The target is the HTH-type transcriptional regulator RutR from Actinomycetes.

Target sequence: MARSTAQARRNEVVEAAIHLFAHSGYHGTKTSAIAEAVGVSQPYLFQLYPTKKAMFIAAWEAACDRIIATLTAAVENTPAEERLAVLATSYDDLVAEDRDLLTIQVHAWAAATSDDEIASATRNGVERLRDLAIEHLGVNRDQATQMIAVMAFYNINASINLDNAEECSVAHLLGDAMK

Starting minibinder sequence: MSEEEKAEELEKQKKMIEANDKAFDKRLKKKVKAAKKALKKLKDDDDDDDDDEDEKKKRIKRLPDRLRNYKVLRIFFDILLALMMSNFIEQLLS

In silico complex, binder last:
Amino acid sequence: MARSTAQARRNEVVEAAIHLFAHSGYHGTKTSAIAEAVGVSQPYLFQLYPTKKAMFIAAWEAACDRIIATLTAAVENTPAEERLAVLATSYDDLVAEDRDLLTIQVHAWAAATSDDEIASATRNGVERLRDLAIEHLGVNRDQATQMIAVMAFYNINASINLDNAEECSVAHLLGDAMK
Amino acid sequence: MSEEEKAEELEKQKKMIEANDKAFDKRLKKKVKAAKKALKKLKDDDDDDDDDEDEKKKRIKRLPDRLRNYKVLRIFFDILLALMMSNFIEQLLS
Repeated sequence: MARSTAQARRNEVVEAAIHLFAHSGYHGTKTSAIAEAVGVSQPYLFQLYPTKKAMFIAAWEAACDRIIATLTAAVENTPAEERLAVLATSYDDLVAEDRDLLTIQVHAWAAATSDDEIASATRNGVERLRDLAIEHLGVNRDQATQMIAVMAFYNINASINLDNAEECSVAHLLGDAMK
Repeated sequence: MSEEEKAEELEKQKKMIEANDKAFDKRLKKKVKAAKKALKKLKDDDDDDDDDEDEKKKRIKRLPDRLRNYKVLRIFFDILLALMMSNFIEQLLS
């Protein structure tokens, strides 16, 4: 009973952490705000997760778990010739339904630039997404890495609500000079 | 591989690319239709006494952003599809 209660509180902390870190970023989130959102004291919060960094990494890992579980479920019942379409549209559905899952990715990449442990956790999540593409799409590792790069750019564009795809066409962004 | 076997693999890959493109277009059209239907429902739901007026305004504001993101999603899907084609060509050369 005590173990199940502590796990329920850890889950509540992770959900609050996802939301607050997605809103304010790693550096801009106070742990007191996380404790307040869950309704626990700061000392109890730190018994569950000993550092702000541990909270952020747990939030990032939980977001990755949710994305991977959703995409895996979507493709398991999908013929091979439709899997890319299903992955792209299911990912879009998920992050449109829960925008925190989109924006926490942007904050993880930003925080990773100044913290080696966050960089390692962020890299691990990216590698798990790449492995999903290799497993279900039959692409090699280099192609899967290129697809992750395209997904990352999609995340940035969706975060800033880029509104004119014609002016930001792939040809224009890649420096195609003429037409 | 013989020249005939290479031609058969190319045709199979073209059909897979076409199937993914068709499936994506159908799914994208469905997403756009659902977003437009949701906007119409919010406008028609004027007499719901439990509706928070600020929350209704927030939902209405987000729908145009979702429609713009669908245009961007189409472009990135086209890039992803092109990347799948490069994998097939690489396997043929090995």

All structures and outcomes here are model predictions, and none has been checked by experiment.

## Round 1: R66N

The binder's Arg66 lies in a loop and only grazes target Ala96 and Glu97. With asparagine there, the binder is far less likely to bind, by the model, and has no reliable placement on the target. Such faint contacts do not explain the loss, though arginine's positive charge may suit this acidic region. The starting design remains the parent sequence.

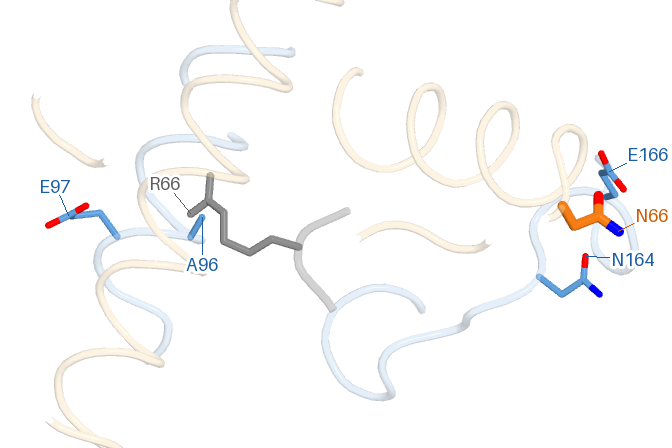
R66N, overlaid on the parent's pose near target Ala96 and Glu97, with the old side chain gray, the new one orange and target residues blue. These views use one predicted model apiece and draw its polar contacts as dashes; some don't hold up in repeat predictions, and the text doesn't count them.

## Round 2: V72D/I79V

In the binder's third helix, Val72 rests against target Tyr154 and Ile79 against Val150. The two swaps together are predicted to impair binding severely, and both are dropped. No dependable complex emerges. Burying a charge beside an aromatic ring is probably costly, but shortening residue 79 could also contribute.

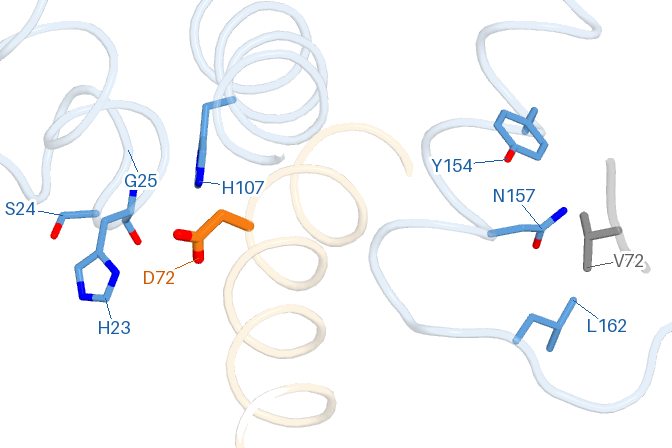
V72D, overlaid on the parent's pose near target Tyr154, Asn157 and Leu162.

## Round 3: Y70E

The binder's loop residue Tyr70 lies against target Asp92. Predicted affinity is much lower with glutamate, so tyrosine stays. The model cannot settle on a pose, plausibly because the new carboxylate is repelled by the target's Asp92 and Asp93.

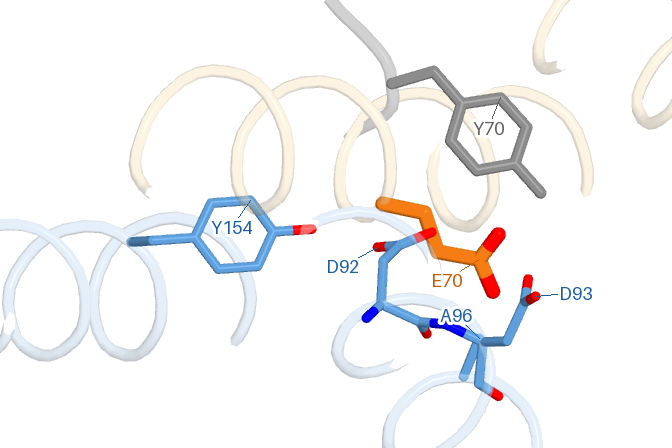
Y70E, overlaid on the parent's pose near target Asp92, Asp93 and Ala96.

## Round 4: R68K

Arg68, in the same binder loop, brushes target Asn161, Leu162 and Asp163. The swap is predicted to be neutral and is not adopted. Lys68 forms a salt bridge with target Asp163, and the backbone of binder Met84 gains a hydrogen bond to target Gln143. Since both side chains are positive, either may serve here.

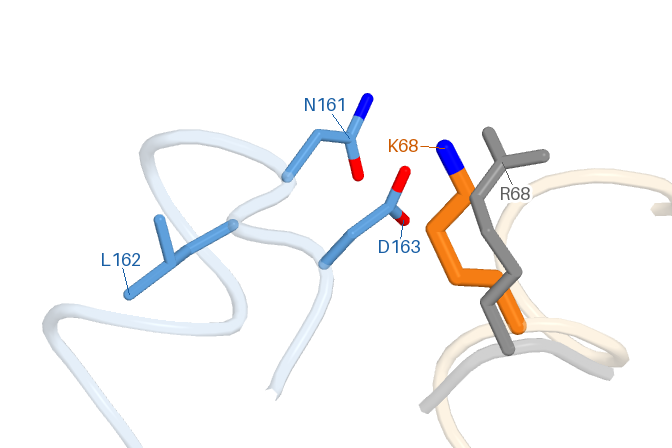
R68K beside target Asn161, Leu162 and Asp163.

## Round 5: I75L/L80F

On the binder's third helix, Ile75 has no lasting target contact, while Leu80 sits among target Leu84, Met147 and Val150. The variant is a poorer predicted binder and is set aside.

Leu75 still makes no steady contact, and Phe80 meets the same three residues, but the binder shifts. Its Leu73 gains target Ala88, while its Ile79 loses Val150 and its Leu83 loses Met147. The ring may be too bulky for this hydrophobic patch, although the two swaps are not tested separately.

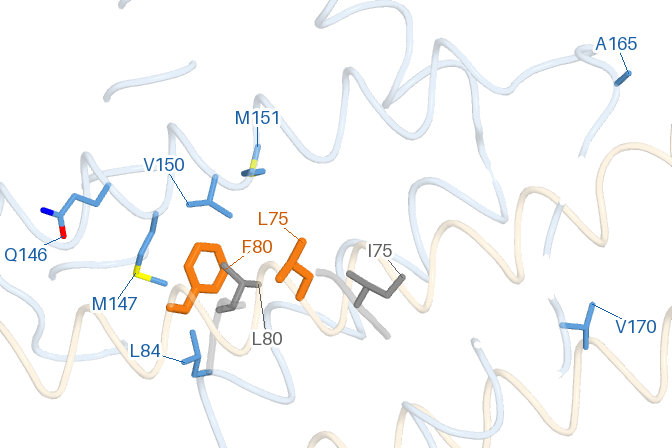
I75L/L80F with target Leu84, Met147 and Val150.

## Round 6: K31A

From the binder's first helix, Lys31 touches target Thr89 and Asp92 and forms salt bridges with Asp92 and Asp93. Alanine is predicted to be strongly deleterious, and lysine is retained. The variant has no convincing pose. A methyl group offers neither reach nor charge, which suggests that these salt bridges anchor the helix.

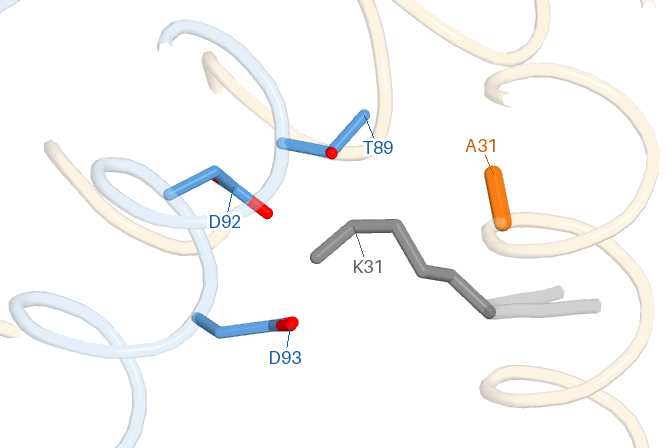
K31A, overlaid on the parent's pose near target Thr89, Asp92 and Asp93.

## Round 7: F24H

The binder's Phe24, also in the first helix, covers target Ala85, Ala88 and Thr89. Histidine makes a much poorer predicted binder, so the parent sequence stands. The model finds no trustworthy arrangement. These small target side chains form a largely nonpolar surface, which probably suits a phenyl ring better than a smaller, polar imidazole.

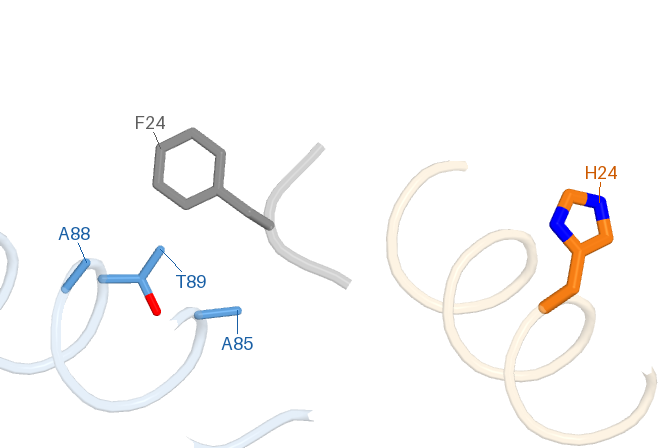
F24H, overlaid on the parent's pose near target Ala85, Ala88 and Thr89.

## Round 8: F76L

Phe76, in the binder's third helix, contacts target Val150, Phe153, Tyr154 and Asn157. Predicted affinity is about the same with leucine, and the swap is not taken up.

Leu76 keeps all those partners except Asn157. Nearby, binder Val72 moves from target Tyr154 to Asn157, Phe77 gains Ala88, and Ile79 loses Val150. A smaller hydrophobic residue seems adequate in this setting, with gains and losses roughly cancelling.

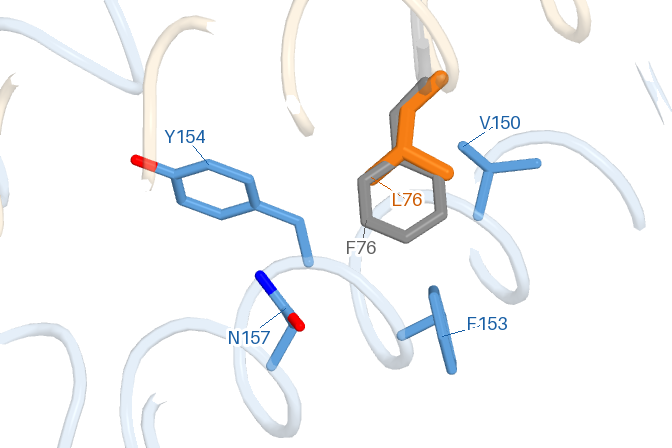
F76L against target Val150, Phe153, Tyr154 and Asn157.

## Round 9: A19E

The binder's Ala19, in the first helix, sits against target Glu81. The swap is predicted to impair binding greatly and is discarded. No credible pose remains, probably because a longer, negative side chain both crowds and repels the target's glutamate.

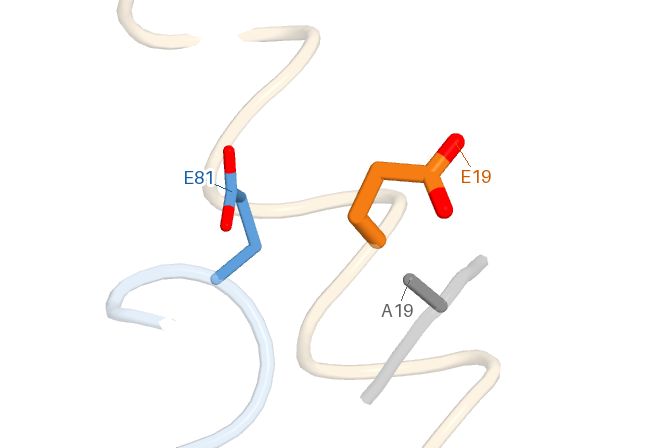
A19E next to target Glu81.

## Round 10: A23V

One helical turn along, the binder's Ala23 touches target Glu82. With valine, the design is more likely to bind, by the model, and it becomes the parent sequence.

Val23 keeps Glu82 and also reaches target Ala85, suggesting that its extra methyl groups fill spare room. Binder Asn20 now packs against Ala85 too, though Phe24 loses that contact and Lys31 loses Thr89. In the binder's loop, Arg66 meets target Asn164 and Arg68 forms a salt bridge with Asp163.

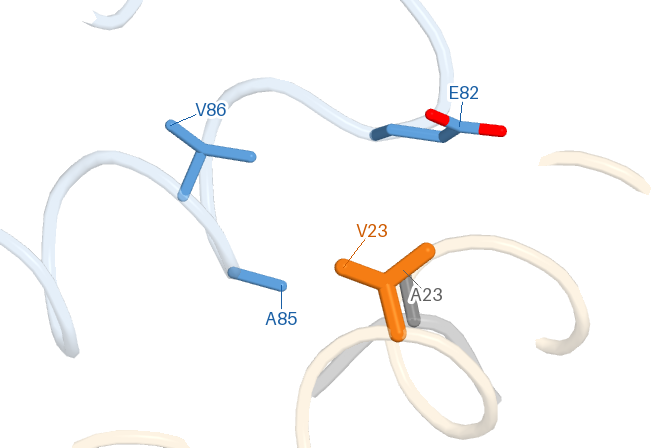
A23V beside target Glu82, Ala85 and Val86.

## Round 11: K37A/F76L

Lys37, in the binder's first helix, has no steady target partner, and Phe76 now rests on target Val150 and Tyr154. Together the swaps are predicted to be deleterious, and neither is kept.

Ala37 also lacks a steady partner, while Leu76 adds target Phe153. The binder shifts, gaining contacts with target Thr89 and Leu174 but losing Asn20's packing on Ala85, Arg27's hydrogen bond to Ser90 and Arg66's contact with Asn164. Those losses may outweigh the gains, but this round cannot assign them to one swap.

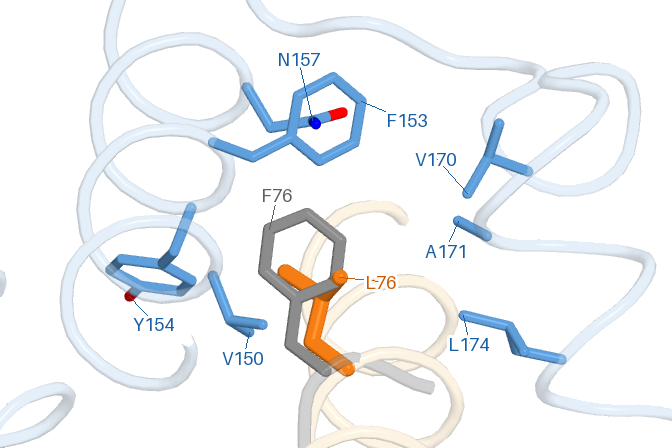
F76L near target Val150, Phe153 and Tyr154.

## Round 12: L83M

Late in the third helix, binder Leu83 lies against target Gln146 and Met147, and its backbone hydrogen-bonds to Gln143. Methionine lowers predicted affinity, so leucine stays.

Met83 touches target Gln146 and Val150 but gives up Met147 and the hydrogen bond. Binder Met84 and Asn87 also lose hydrogen bonds, to target Gln143 and Asn140 respectively. Branched leucine may seat this end of the helix better than flexible methionine.

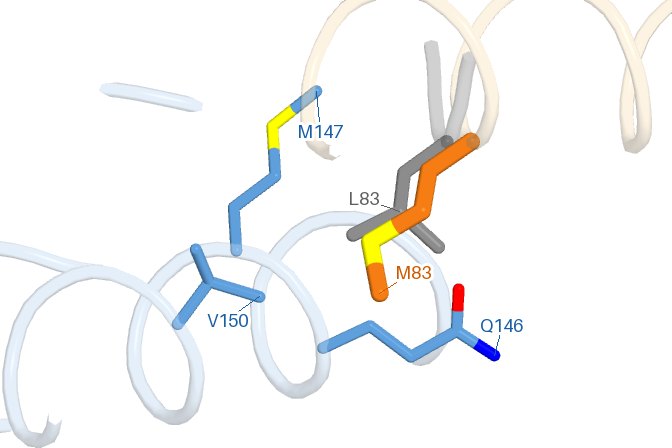
L83M among target Gln146, Met147 and Val150.

## Round 13: R66N/S86A

The binder's Arg66 now lies against target Asn164 and hydrogen-bonds to its backbone, while Ser86 in the third helix just skims target Gln143. This variant is less likely to bind, by the model, and the parent sequence is unchanged.

Neither new residue holds a target contact. The pose moves, and although binder Asn87 gains a hydrogen bond to target Gln146, Arg68 and Asn69 lose their links to target Asp163. A loosened loop would fit round 1, but S86A may share responsibility.

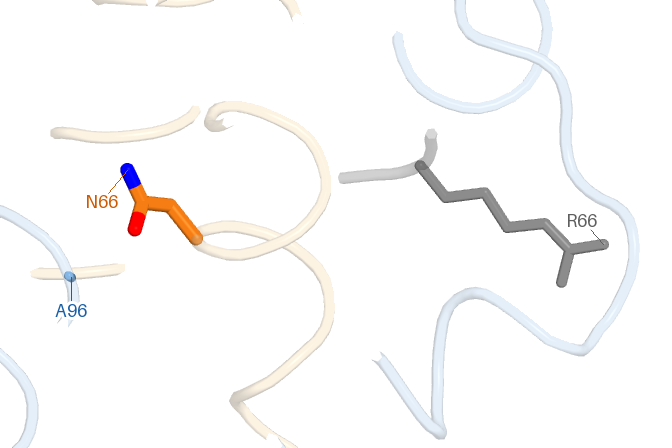
R66N near target Ala96, with the parent binder overlaid on the new pose.

## Round 14: F76L

Binder Phe76, resting on target Val150 and Tyr154, is swapped alone, this time with Val23 present. The result is a poorer predicted binder and is not carried forward.

Leu76 adds target Phe153, but the binder shifts. Its Lys31 trades packing on target Asp92 for Thr89, its Asn20 loses packing on Ala85, and its Arg66 loses Asn164. K37A is therefore not needed to explain round 11. Set beside round 8, this suggests that leucine's effect depends on how the rest of the binder sits.

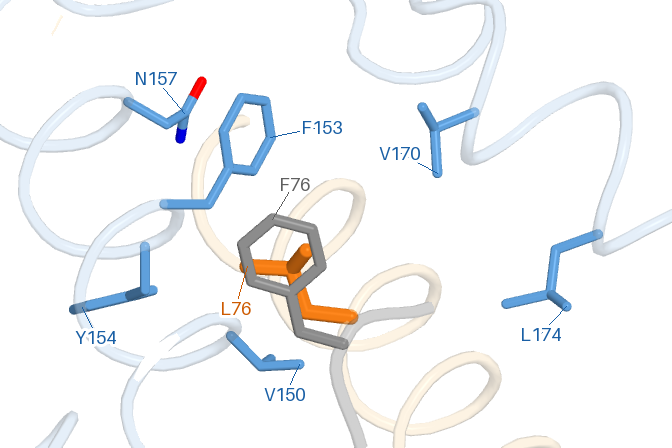
F76L with target Val150, Phe153, Tyr154 and Asn157.

## Round 15: M16W/F76L

Met16, in the binder's first helix, touches only target Glu81, and Phe76 again starts on target Val150 and Tyr154. The pair is predicted to improve binding, and both swaps enter the parent sequence.

Trp16 spans target Glu81, Leu84 and Val139, while Leu76 lies on Phe153 and Tyr154. Smaller contacts rearrange too: binder Phe77 gains target Ala88, for example, and Val72 loses Tyr154. Because F76L alone lowers predicted affinity in the same parent, the gain points to tryptophan, whose broad ring probably covers hydrophobic surface that methionine misses. Tryptophan is not tested without Leu76.

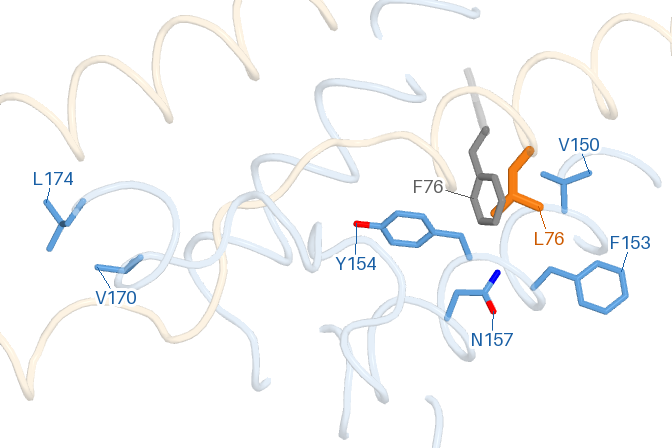
F76L near target Phe153, Tyr154 and Val150.

## Round 16: K43L/L76F

The binder's Lys43, in the first helix, has no regular target contact, and Leu76 touches target Phe153 and Tyr154. Predicted affinity is lower after these swaps, so both are rejected.

Leu43 only brushes target Val170 and Leu174, and Phe76 adds Val150 and Asn157. However, binder Arg66 loses target Asn164 and Glu166, and Leu80 loses Gln146. Broader contact at one position may be offset elsewhere, though either swap could be responsible.

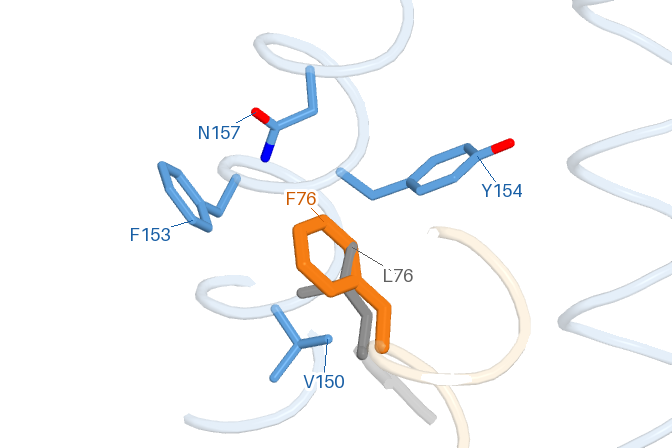
L76F against target Val150, Phe153, Tyr154 and Asn157.

## What the predictions favor

The best design is M16W/A23V/F76L, a far better predicted binder than the start, with a confidently modelled interface.

Final sequence: MSEEEKAEELEKQKKWIEANDKVFDKRLKKKVKAAKKALKKLKDDDDDDDDDEDEKKKRIKRLPDRLRNYKVLRILFDILLALMMSNFIEQLLS

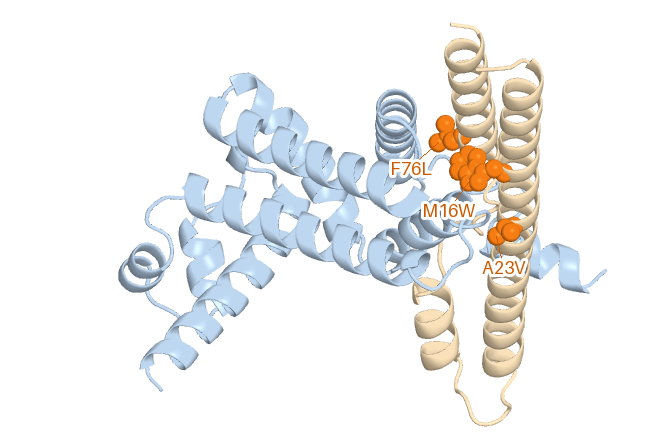
The whole final complex, with the target pale blue, the binder pale orange and side chains that differ from the start as orange spheres.

Along the binder's first helix, the predictions favor nonpolar side chains sized to the target's surface from Glu81 to Thr89: a large ring at 16, alanine at 19, valine at 23 and phenylalanine at 24. Binder Asn20 hydrogen-bonds to the target backbone here, though no swap tests it.

The target's acidic residues favor positive partners. Binder Lys31 pairs with Asp92 and Asp93, and Arg68 with Asp92 and Asp163. Arg66 lies along target Asn164 to Glu166, while the binder backbone from 69 to 73 hydrogen-bonds to Asp163.

The third helix supplies hydrophobic residues at 72, 73, 76, 77, 80, 83 and 84, facing target Leu84 and the stretch from Gln143 to Asn157. Leucine is favored over methionine at 83 and, less certainly, over phenylalanine at 80. At 76, the choice depends on the surrounding sequence.

The predictions argue against acidic residues at binder positions 19, 70 and probably 72, a polar ring at 24, and removing the long, positive side chains at 31 and 66.